Side chain swaps in a minibinder against a Porphyromonas leucine-rich repeat protein

The target is a leucine-rich repeat domain-containing protein from Porphyromonas.

Target sequence: MIGCKYFMCRVLPSLTIPDSVTAIGDFAFGRCESLTSLTIPNSVTSIRDWTLSWCFSLTSLTIPDSVTSMGQGALYGCDNLNQSTREELEHRFGERIFWYVC

Starting binder sequence: SAQDYLNEMKKLMSNFFDAIKGIPPDDTDSVEKLRNETKEKMEALINDDKLEDEEMREFLAFVLDLFDPMVDYEIEKMKKAAA

A model of the two together, with the target as the first chain:
Amino acid sequence: MIGCKYFMCRVLPSLTIPDSVTAIGDFAFGRCESLTSLTIPNSVTSIRDWTLSWCFSLTSLTIPDSVTSMGQGALYGCDNLNQSTREELEHRFGERIFWYVC
Amino acid sequence: SAQDYLNEMKKLMSNFFDAIKGIPPDDTDSVEKLRNETKEKMEALINDDKLEDEEMREFLAFVLDLFDPMVDYEIEKMKKAAA
């Protein structure tokens, strides 16, 4: 499994994920606070736990149909995602991707 | 294995956020106590000599670095709810 880790991406407004990436690992973009948008390539089939947690500037996110699983808390703290995107992703993956369900 | 440590870190994080849902919004002191207890357990995983994978140890430290801002955010929401 090949994943991306971007430990120091707190200041980056955008990132490019190579088309060779098939899975995005746990916490890979955690706390990318300046990231406003992210395009996930069609090569990705799996997005793990807490991947985009605390990406509070993220307003735009497209998850391709190739992604069949998205982990717990992957979008926790992404409070600026537009509502229609949030509702679509909850329908596809369940609400656990935004918040750990009690 | 090294993956077991990451799984335990994720479990500590999940347990914390589940636990604070039961804490009244005017009781942020209980959240702070639970934060400190949880951090102590996370630090124990990071400092465990049996973990030989140094890349995993560094990654666990990164996960701990995410935790405080997440808790600060939840405390601010509780303070707003209590006002």

All the structures and binding effects described here are computed by a structure prediction model, and none has been measured in a laboratory.

Round 1. What happens when the binder takes Phe17→Trp in helix 1 and Val63→Met in helix 3? Result: Predicted affinity falls, so the starting design remains the parent, the best design so far. Originally, Phe17 rests against target Trp99 and Val63 against target Phe27. With both enlarged, the binder cannot be placed reliably. Crowding is possible, but there are no trustworthy new contacts to show it.

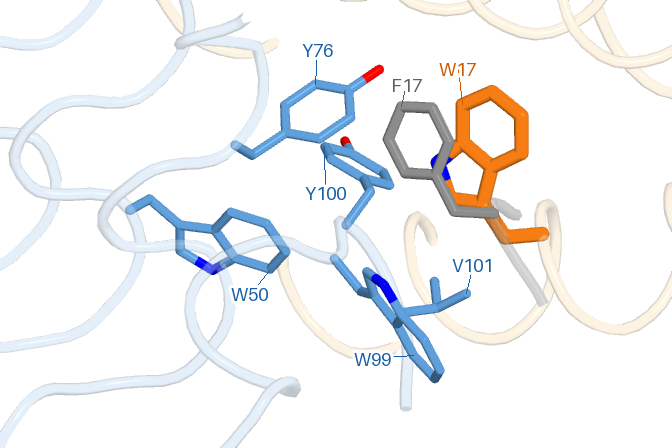
Phe17→Trp near target Trp50, Tyr76 and Trp99, with the old side chain in gray, the new one in orange and target residues in blue. Dashes in these pictures mark polar contacts in a single prediction; the text counts only contacts that most of the models share.

Round 2. How do Lys21→Gln in helix 1 and Met70→Gly in helix 3 fare? Result: The pair is predicted to boost binding, and this design becomes the parent. Lys21 only grazed the target, whereas Gln21 hydrogen-bonds to the backbone of target Tyr100 and Cys102 and meets Val101. Gly70 gives up methionine's packing against target Trp50, Trp54 and Tyr76, but binder Phe17 now reaches Trp54 and binder Tyr73 reaches target Phe56. Either swap could be responsible.

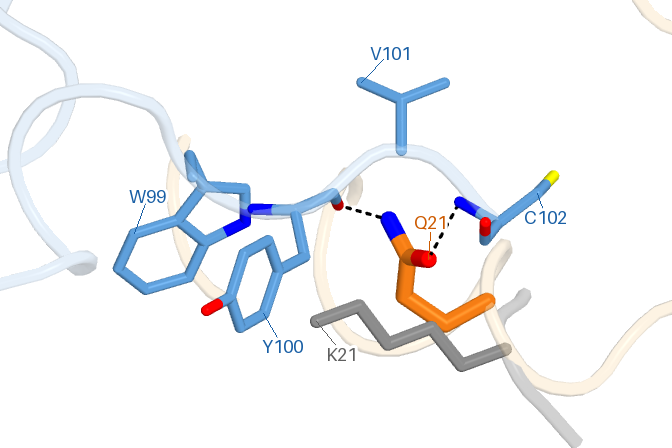
Lys21→Gln beside target Trp99, Tyr100, Val101 and Cys102.

Round 3. What does Pro69→Phe do in helix 3? Result: Predicted affinity rises, and the swap is carried forward. In the parent, proline contacts only target Arg31, while phenylalanine also spreads over Glu33, Trp54 and Phe56. The broad ring probably helps by covering this partly aromatic patch, and removing proline may also suit the helix. Nearby, binder Glu74 moves its hydrogen bond from target Tyr76 to Trp54.

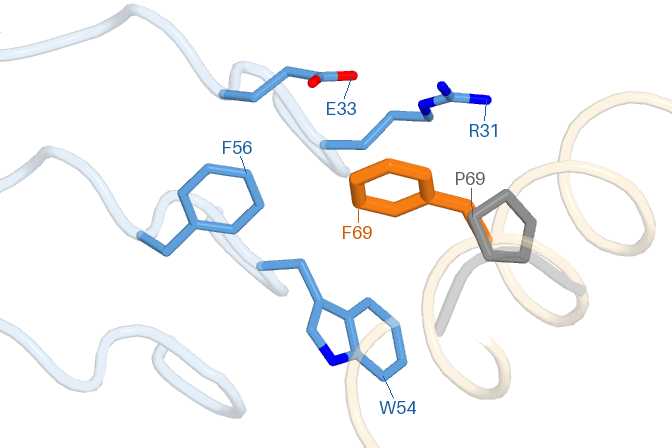
Pro69→Phe with target Arg31, Glu33, Trp54 and Phe56.

Round 4. What about Glu58→Tyr and Tyr73→Val, both in helix 3? Result: The design ranks lower than the parent. Position 58 goes from no lasting contact to merely brushing target Lys5. Valine keeps Tyr73's packing against target Trp54 and Phe56, but has no hydroxyl to hydrogen-bond with Asp79. That loss may matter, as may the broken salt bridge between binder Asp65 and target Arg31.

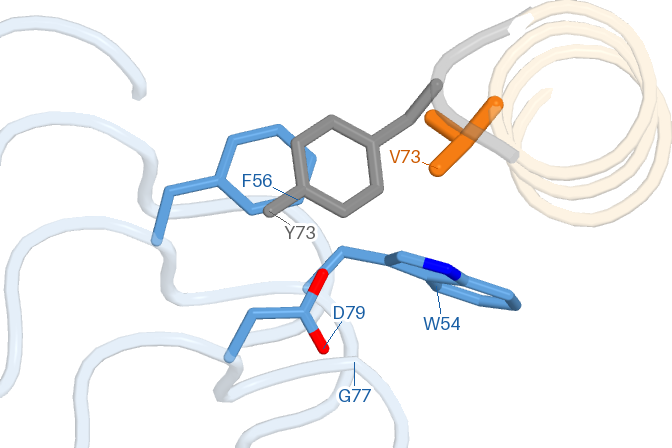
Tyr73→Val near target Trp54, Phe56, Gly77 and Asp79.

Round 5. How does the binder respond to Asn15→Tyr in helix 1, with Gly70→Phe and Tyr73→Trp in helix 3? Result: Predicted affinity decreases. Position 15 stays out of the interface. Phe70 reaches target Trp50, Ser53, Trp54 and Tyr76, yet binder Met13 and Phe17 both lose Trp54. Trp73 keeps Trp54 but gives up target Phe56 and the hydrogen bond to Asp79. The added rings seem to displace useful contacts as they make their own.

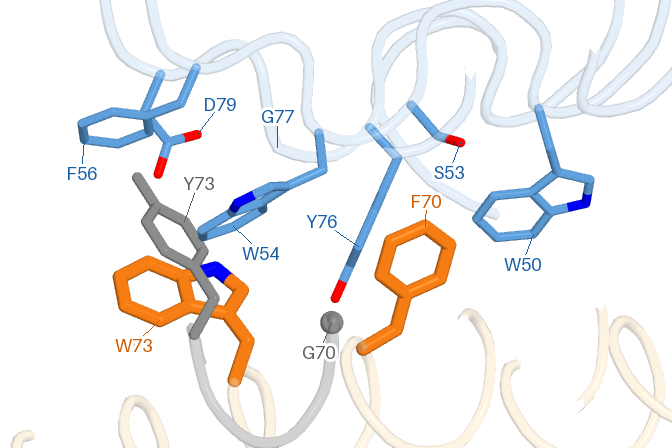
Tyr73→Trp and Gly70→Phe among target Trp50, Trp54, Phe56, Tyr76 and Asp79.

Round 6. What follows from Val63→Tyr and Leu66→Glu in helix 3? Result: Predicted affinity falls sharply. Tyr63 meets target Phe27, as valine did. Leu66 lay across target Phe27, Gly30, Arg31 and Trp54; glutamate forms a salt bridge with Arg31 but loses Gly30 and Trp54. Binder Lys10 also loses its packing. A charge may be costly in this largely nonpolar spot, although the bulkier Tyr63 could share the blame.

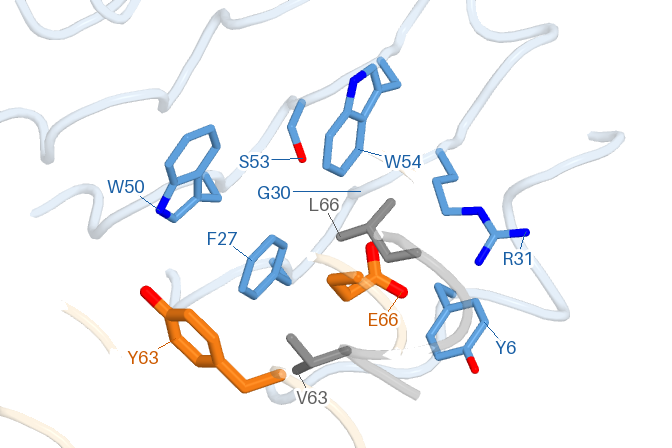
Leu66→Glu and Val63→Tyr with target Phe27, Gly30, Arg31 and Trp54.

Round 7. Where do Asp18→Asn and Gln21→Lys in helix 1, plus Gly70→Met in helix 3, leave the design? Result: It is far inferior by the score. Positions 18 and 21 have no persistent contacts in the parent; now Asn18 skims the end of the target chain and Lys21 meets target Tyr100. Met70 regains target Trp50, Trp54 and Tyr76, while binder Phe17 loses both tryptophans and binder Met13 loses Trp54. As in round 5, bulk at 70 appears to compete with helix 1, though its effect is not isolated.

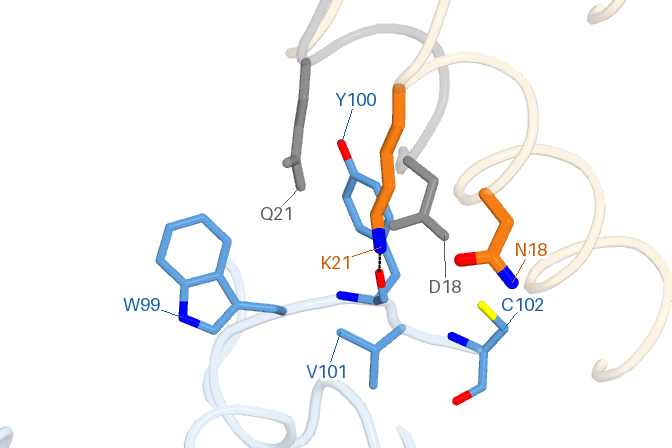
Asp18→Asn and Gln21→Lys beside target Trp99, Tyr100, Val101 and Cys102.

Round 8. What is the effect of Phe17→Trp in helix 1 with Leu66→Asn in helix 3? Result: The pair is predicted to diminish binding greatly. Trp17 keeps target Tyr76 but trades Trp50 and Trp54 for Trp99. Small, polar Asn66 retains only target Arg31 from leucine's former partners. Both swaps pull packing away from target Trp54, a plausible source of the loss.

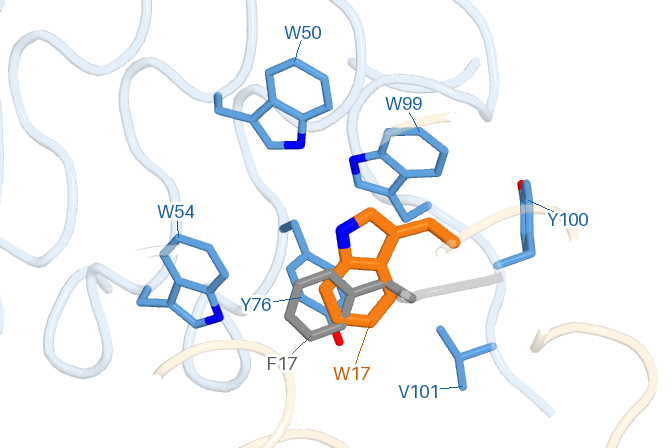
Phe17→Trp among target Trp50, Trp54, Tyr76 and Trp99.

Round 9. How do Asp18→Ser in helix 1 and Phe59→Tyr and Phe69→Ala in helix 3 compare with the parent? Result: The combination ranks lower. Ser18 gains a contact with target Tyr100, and position 59 exchanges packing against target Phe27 for a hydrogen bond to the backbone of Asp26. Ala69 reaches only target Arg31, letting go of Glu33, Trp54 and Phe56. The lost aromatic packing probably outweighs the additions.

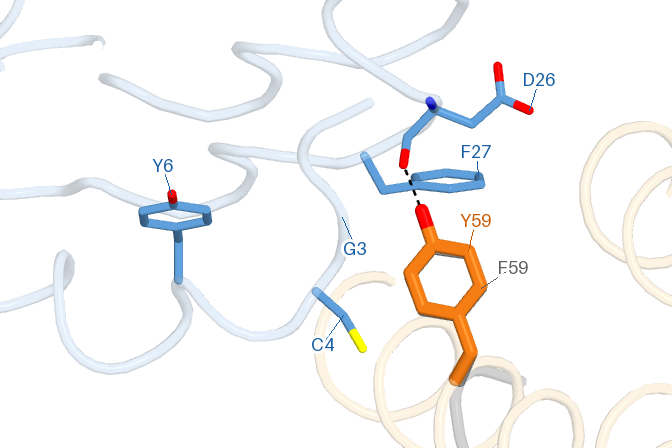
Phe59→Tyr near target Cys4, Tyr6, Asp26 and Phe27.

Round 10. What if helix 3 takes Phe59→Trp, Phe62→Ile and Lys77→Arg? Result: Predicted affinity decreases. Trp59 keeps target Phe27 and adds Cys4, and Arg77 preserves the salt bridge to target Asp79. Ile62 loses the ring's contact with target Tyr6 and only grazes Met8. That is the clearest local loss, but the three swaps cannot be separated.

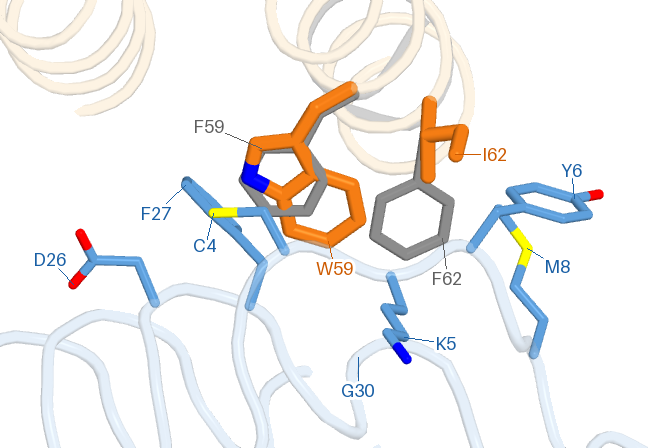
Phe59→Trp and Phe62→Ile with target Cys4, Tyr6, Met8 and Phe27.

Round 11. What comes of Lys10→Tyr and Phe17→Met in helix 1? Result: Predicted affinity falls steeply. In the parent, Lys10 forms salt bridges with target Asp26 and Asp49, while Phe17 sits against target Trp50, Trp54 and Tyr76. The variant has no dependable modelled arrangement, so its contacts are unknown. Removing a positive charge from beside two aspartates is a reasonable suspect, as is losing the ring at 17.

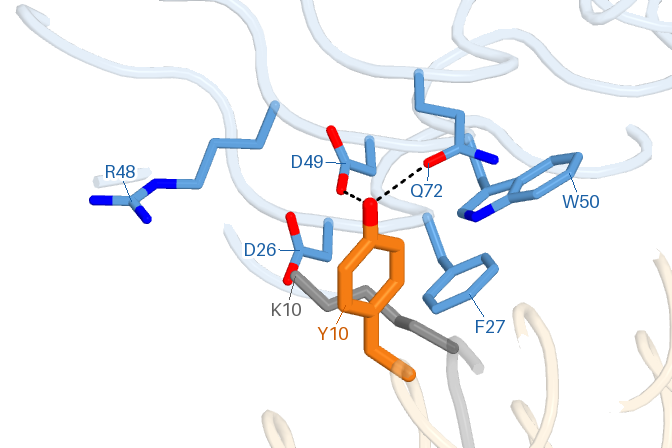
Lys10→Tyr near target Asp26, Phe27, Arg48 and Asp49.

Round 12. How does helix 3 take to Phe62→Ile with Phe69→Met? Result: The design is inferior by the score. Position 62 shifts from target Tyr6 to Phe7 and Met8. Met69 holds target Arg31, Trp54 and Phe56 but loses Glu33. Flat rings may fit these surfaces better than aliphatic chains, though such modest contact changes do not settle the cause.

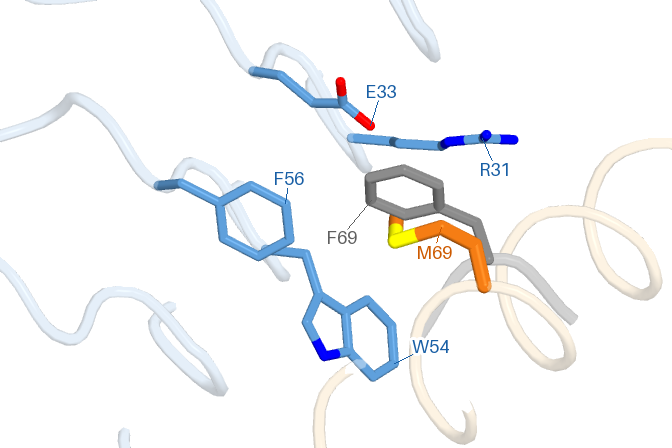
Phe69→Met beside target Arg31, Glu33, Trp54 and Phe56.

Round 13. What do Leu6→Ile and Phe17→Leu do in helix 1? Result: Predicted affinity is about unchanged, and the parent stays. Ile6 settles against target Asp26, which leucine only brushed. Leu17 keeps target Trp50 and Tyr76 and exchanges Trp54 for Trp99. Position 17 may therefore accept a nonaromatic hydrophobic side chain, unless the two swaps offset each other.

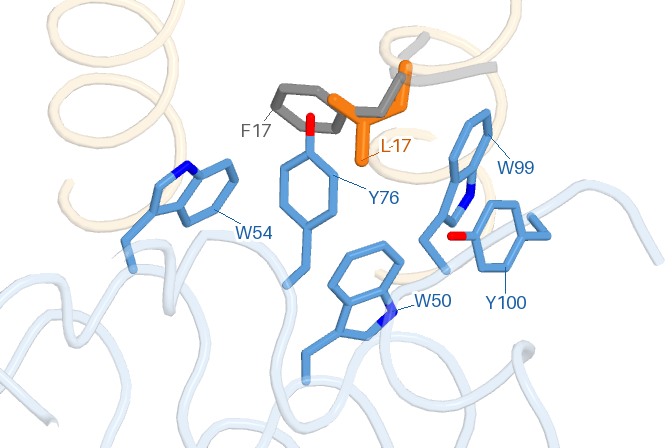
Phe17→Leu among target Trp50, Trp54, Tyr76 and Trp99.

Round 14. What about Leu6→Ile, Lys10→Arg and Ser14→Asn, all in helix 1? Result: Predicted affinity increases, and all three enter the parent. Ile6 makes only glancing contact here, as leucine did. Arg10 preserves the salt bridges to target Asp26 and Asp49, and still lies near the like charge of target Arg48. Asn14 replaces serine's hydrogen bond to target Gln72 with bonds to Asp49 and Trp50. Its longer amide offers an attractive explanation, but is never tested alone.

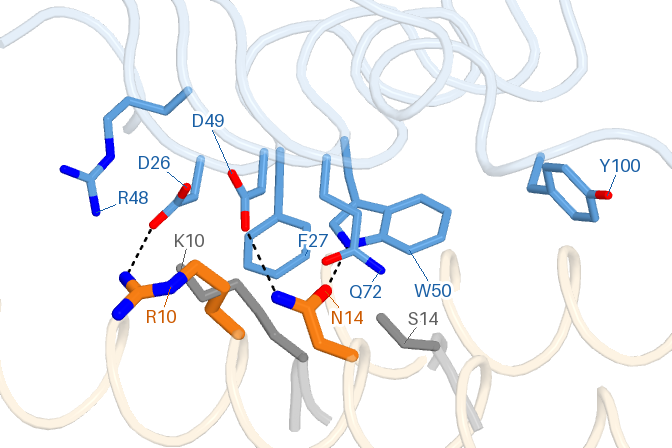
Lys10→Arg and Ser14→Asn with target Asp26, Asp49, Trp50 and Gln72.

Round 15. How do Arg10→Lys and Gln21→Lys in helix 1 fare alongside Phe59→Lys in helix 3? Result: Together they are predicted to diminish binding. Lys10 keeps the salt bridges, and Lys21 keeps target Trp99 while adding a hydrogen bond to the backbone of Tyr100. Lys59, however, abandons phenylalanine's hydrophobic contacts with target Cys4, Phe7 and Phe27. This seems the likeliest cost, though binder Asn14 also loses its bond to target Asp49.

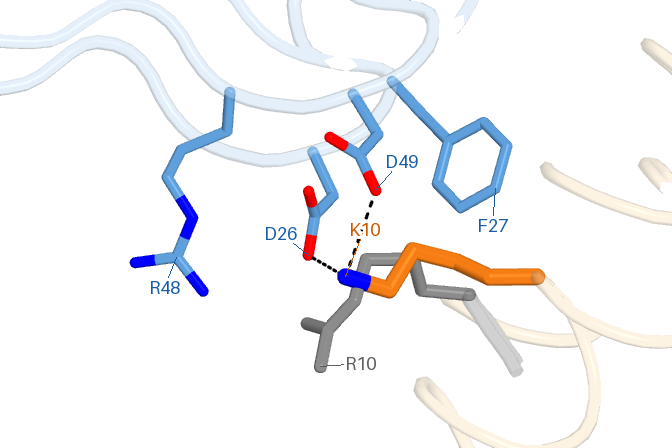
Arg10→Lys beside target Asp26, Phe27, Arg48 and Asp49.

Round 16. What is the effect of Met13→Trp in helix 1? Result: The design ranks about level with the parent, which is retained. Tryptophan keeps methionine's contacts with target Phe27 and Trp50 and adds Trp54. Meanwhile, binder Phe17 loses Trp54 and binder Phe62 loses Phe27, so the larger ring seems mainly to redistribute the packing.

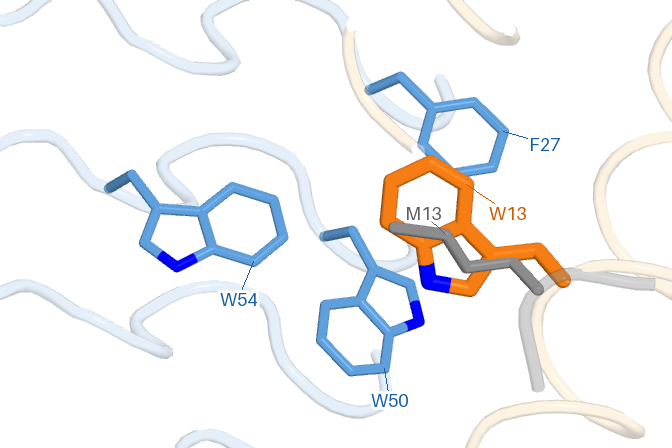
Met13→Trp with target Phe27, Trp50 and Trp54.

Round 17. What happens with Phe69→Pro, which restores the starting residue in helix 3? Result: Predicted affinity falls. Proline keeps target Arg31 but loses Trp54 and Phe56. This single swap mirrors round 3 and strengthens the inference that covering those aromatic residues is valuable.

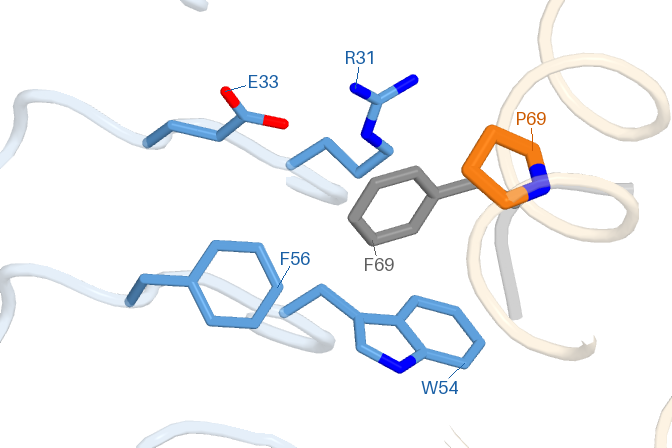
Phe69→Pro near target Arg31, Glu33, Trp54 and Phe56.

Round 18. Where do Asn14→Leu in helix 1 and Phe69→Ala in helix 3 leave the design? Result: It ranks far lower. Leu14 touches target Trp50 and Gln72, but its side chain cannot make asparagine's hydrogen bonds to Asp49 and Trp50. Ala69 again falls short of target Trp54 and Phe56. Losing polar bonds on one helix and packing on the other may explain the size of the drop.

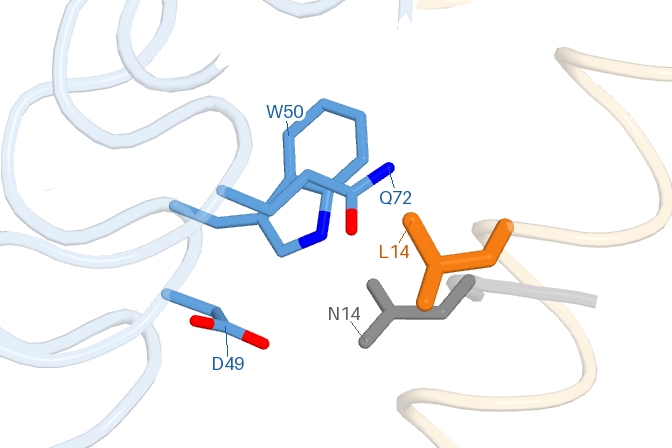
Asn14→Leu beside target Asp49, Trp50 and Gln72.

Round 19. What does Phe17→Ser do in helix 1? Result: Predicted affinity decreases sharply. Phenylalanine nestles among target Trp50, Trp54 and Trp99, whereas serine hydrogen-bonds to target Gln72 and touches Tyr100. Binder Phe16 and Ile20 also pick up Tyr100, but these gains apparently cannot replace a hydrophobic side chain among the tryptophans.

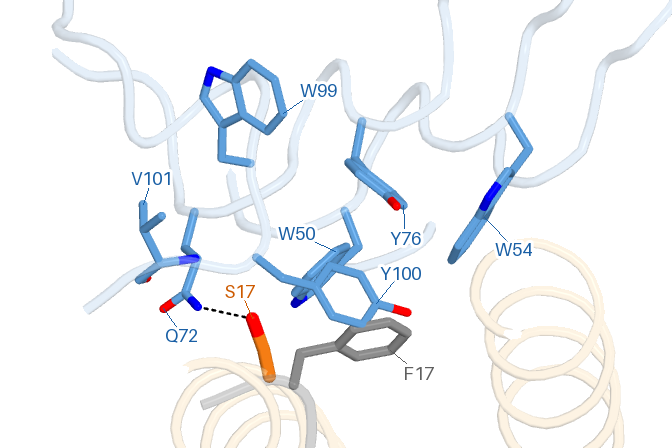
Phe17→Ser with target Trp50, Trp54, Gln72, Trp99 and Tyr100.

The best design overall is the parent from round 14, which ranks far higher than the start. It carries Leu6→Ile, Lys10→Arg, Ser14→Asn, Lys21→Gln, Pro69→Phe and Met70→Gly, and its interface is predicted with confidence.

Final binder sequence: SAQDYINEMRKLMNNFFDAIQGIPPDDTDSVEKLRNETKEKMEALINDDKLEDEEMREFLAFVLDLFDFGVDYEIEKMKKAAA

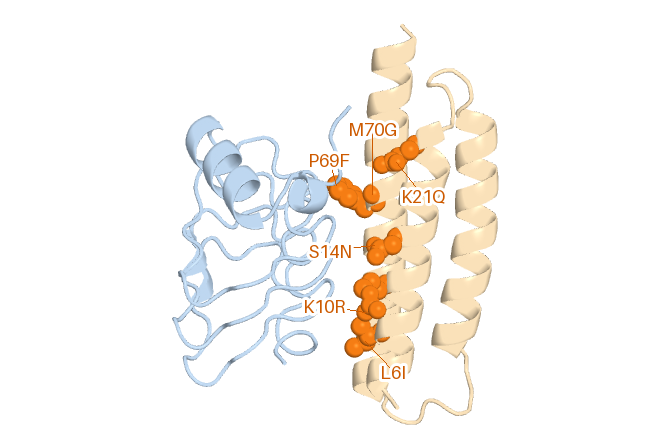
The whole final complex, with the target in pale blue, the binder in pale orange and side chains that differ from the start as orange spheres.

So what does this target want? The predictions favor hydrophobic cover for its Phe27, Trp50, Trp54 and Phe56, with polar partners for the nearby aspartates. On binder helix 1, that means a positive charge at 10 for target Asp26 and Asp49, and asparagine at 14 to bond with target Asp49 and Trp50. Sizeable hydrophobic residues suit 13 and 17: methionine or tryptophan at the first, and phenylalanine or possibly leucine at the second.

On binder helix 3, the predictions favor phenylalanine at 59, 62 and 69, valine at 63, leucine at 66, glycine at 70, and tyrosine at 73, which both packs and bonds to target Asp79. The evidence is firmest for binder Phe17 and Phe69, whose effects single swaps isolate; the other preferences rest on combined changes. The modelled outcomes argue against shrinking 17 to serine or 69 to alanine or proline, placing polar or charged residues at 59 or 66, and filling 70 with a bulky side chain whose contacts come at its neighbors' expense.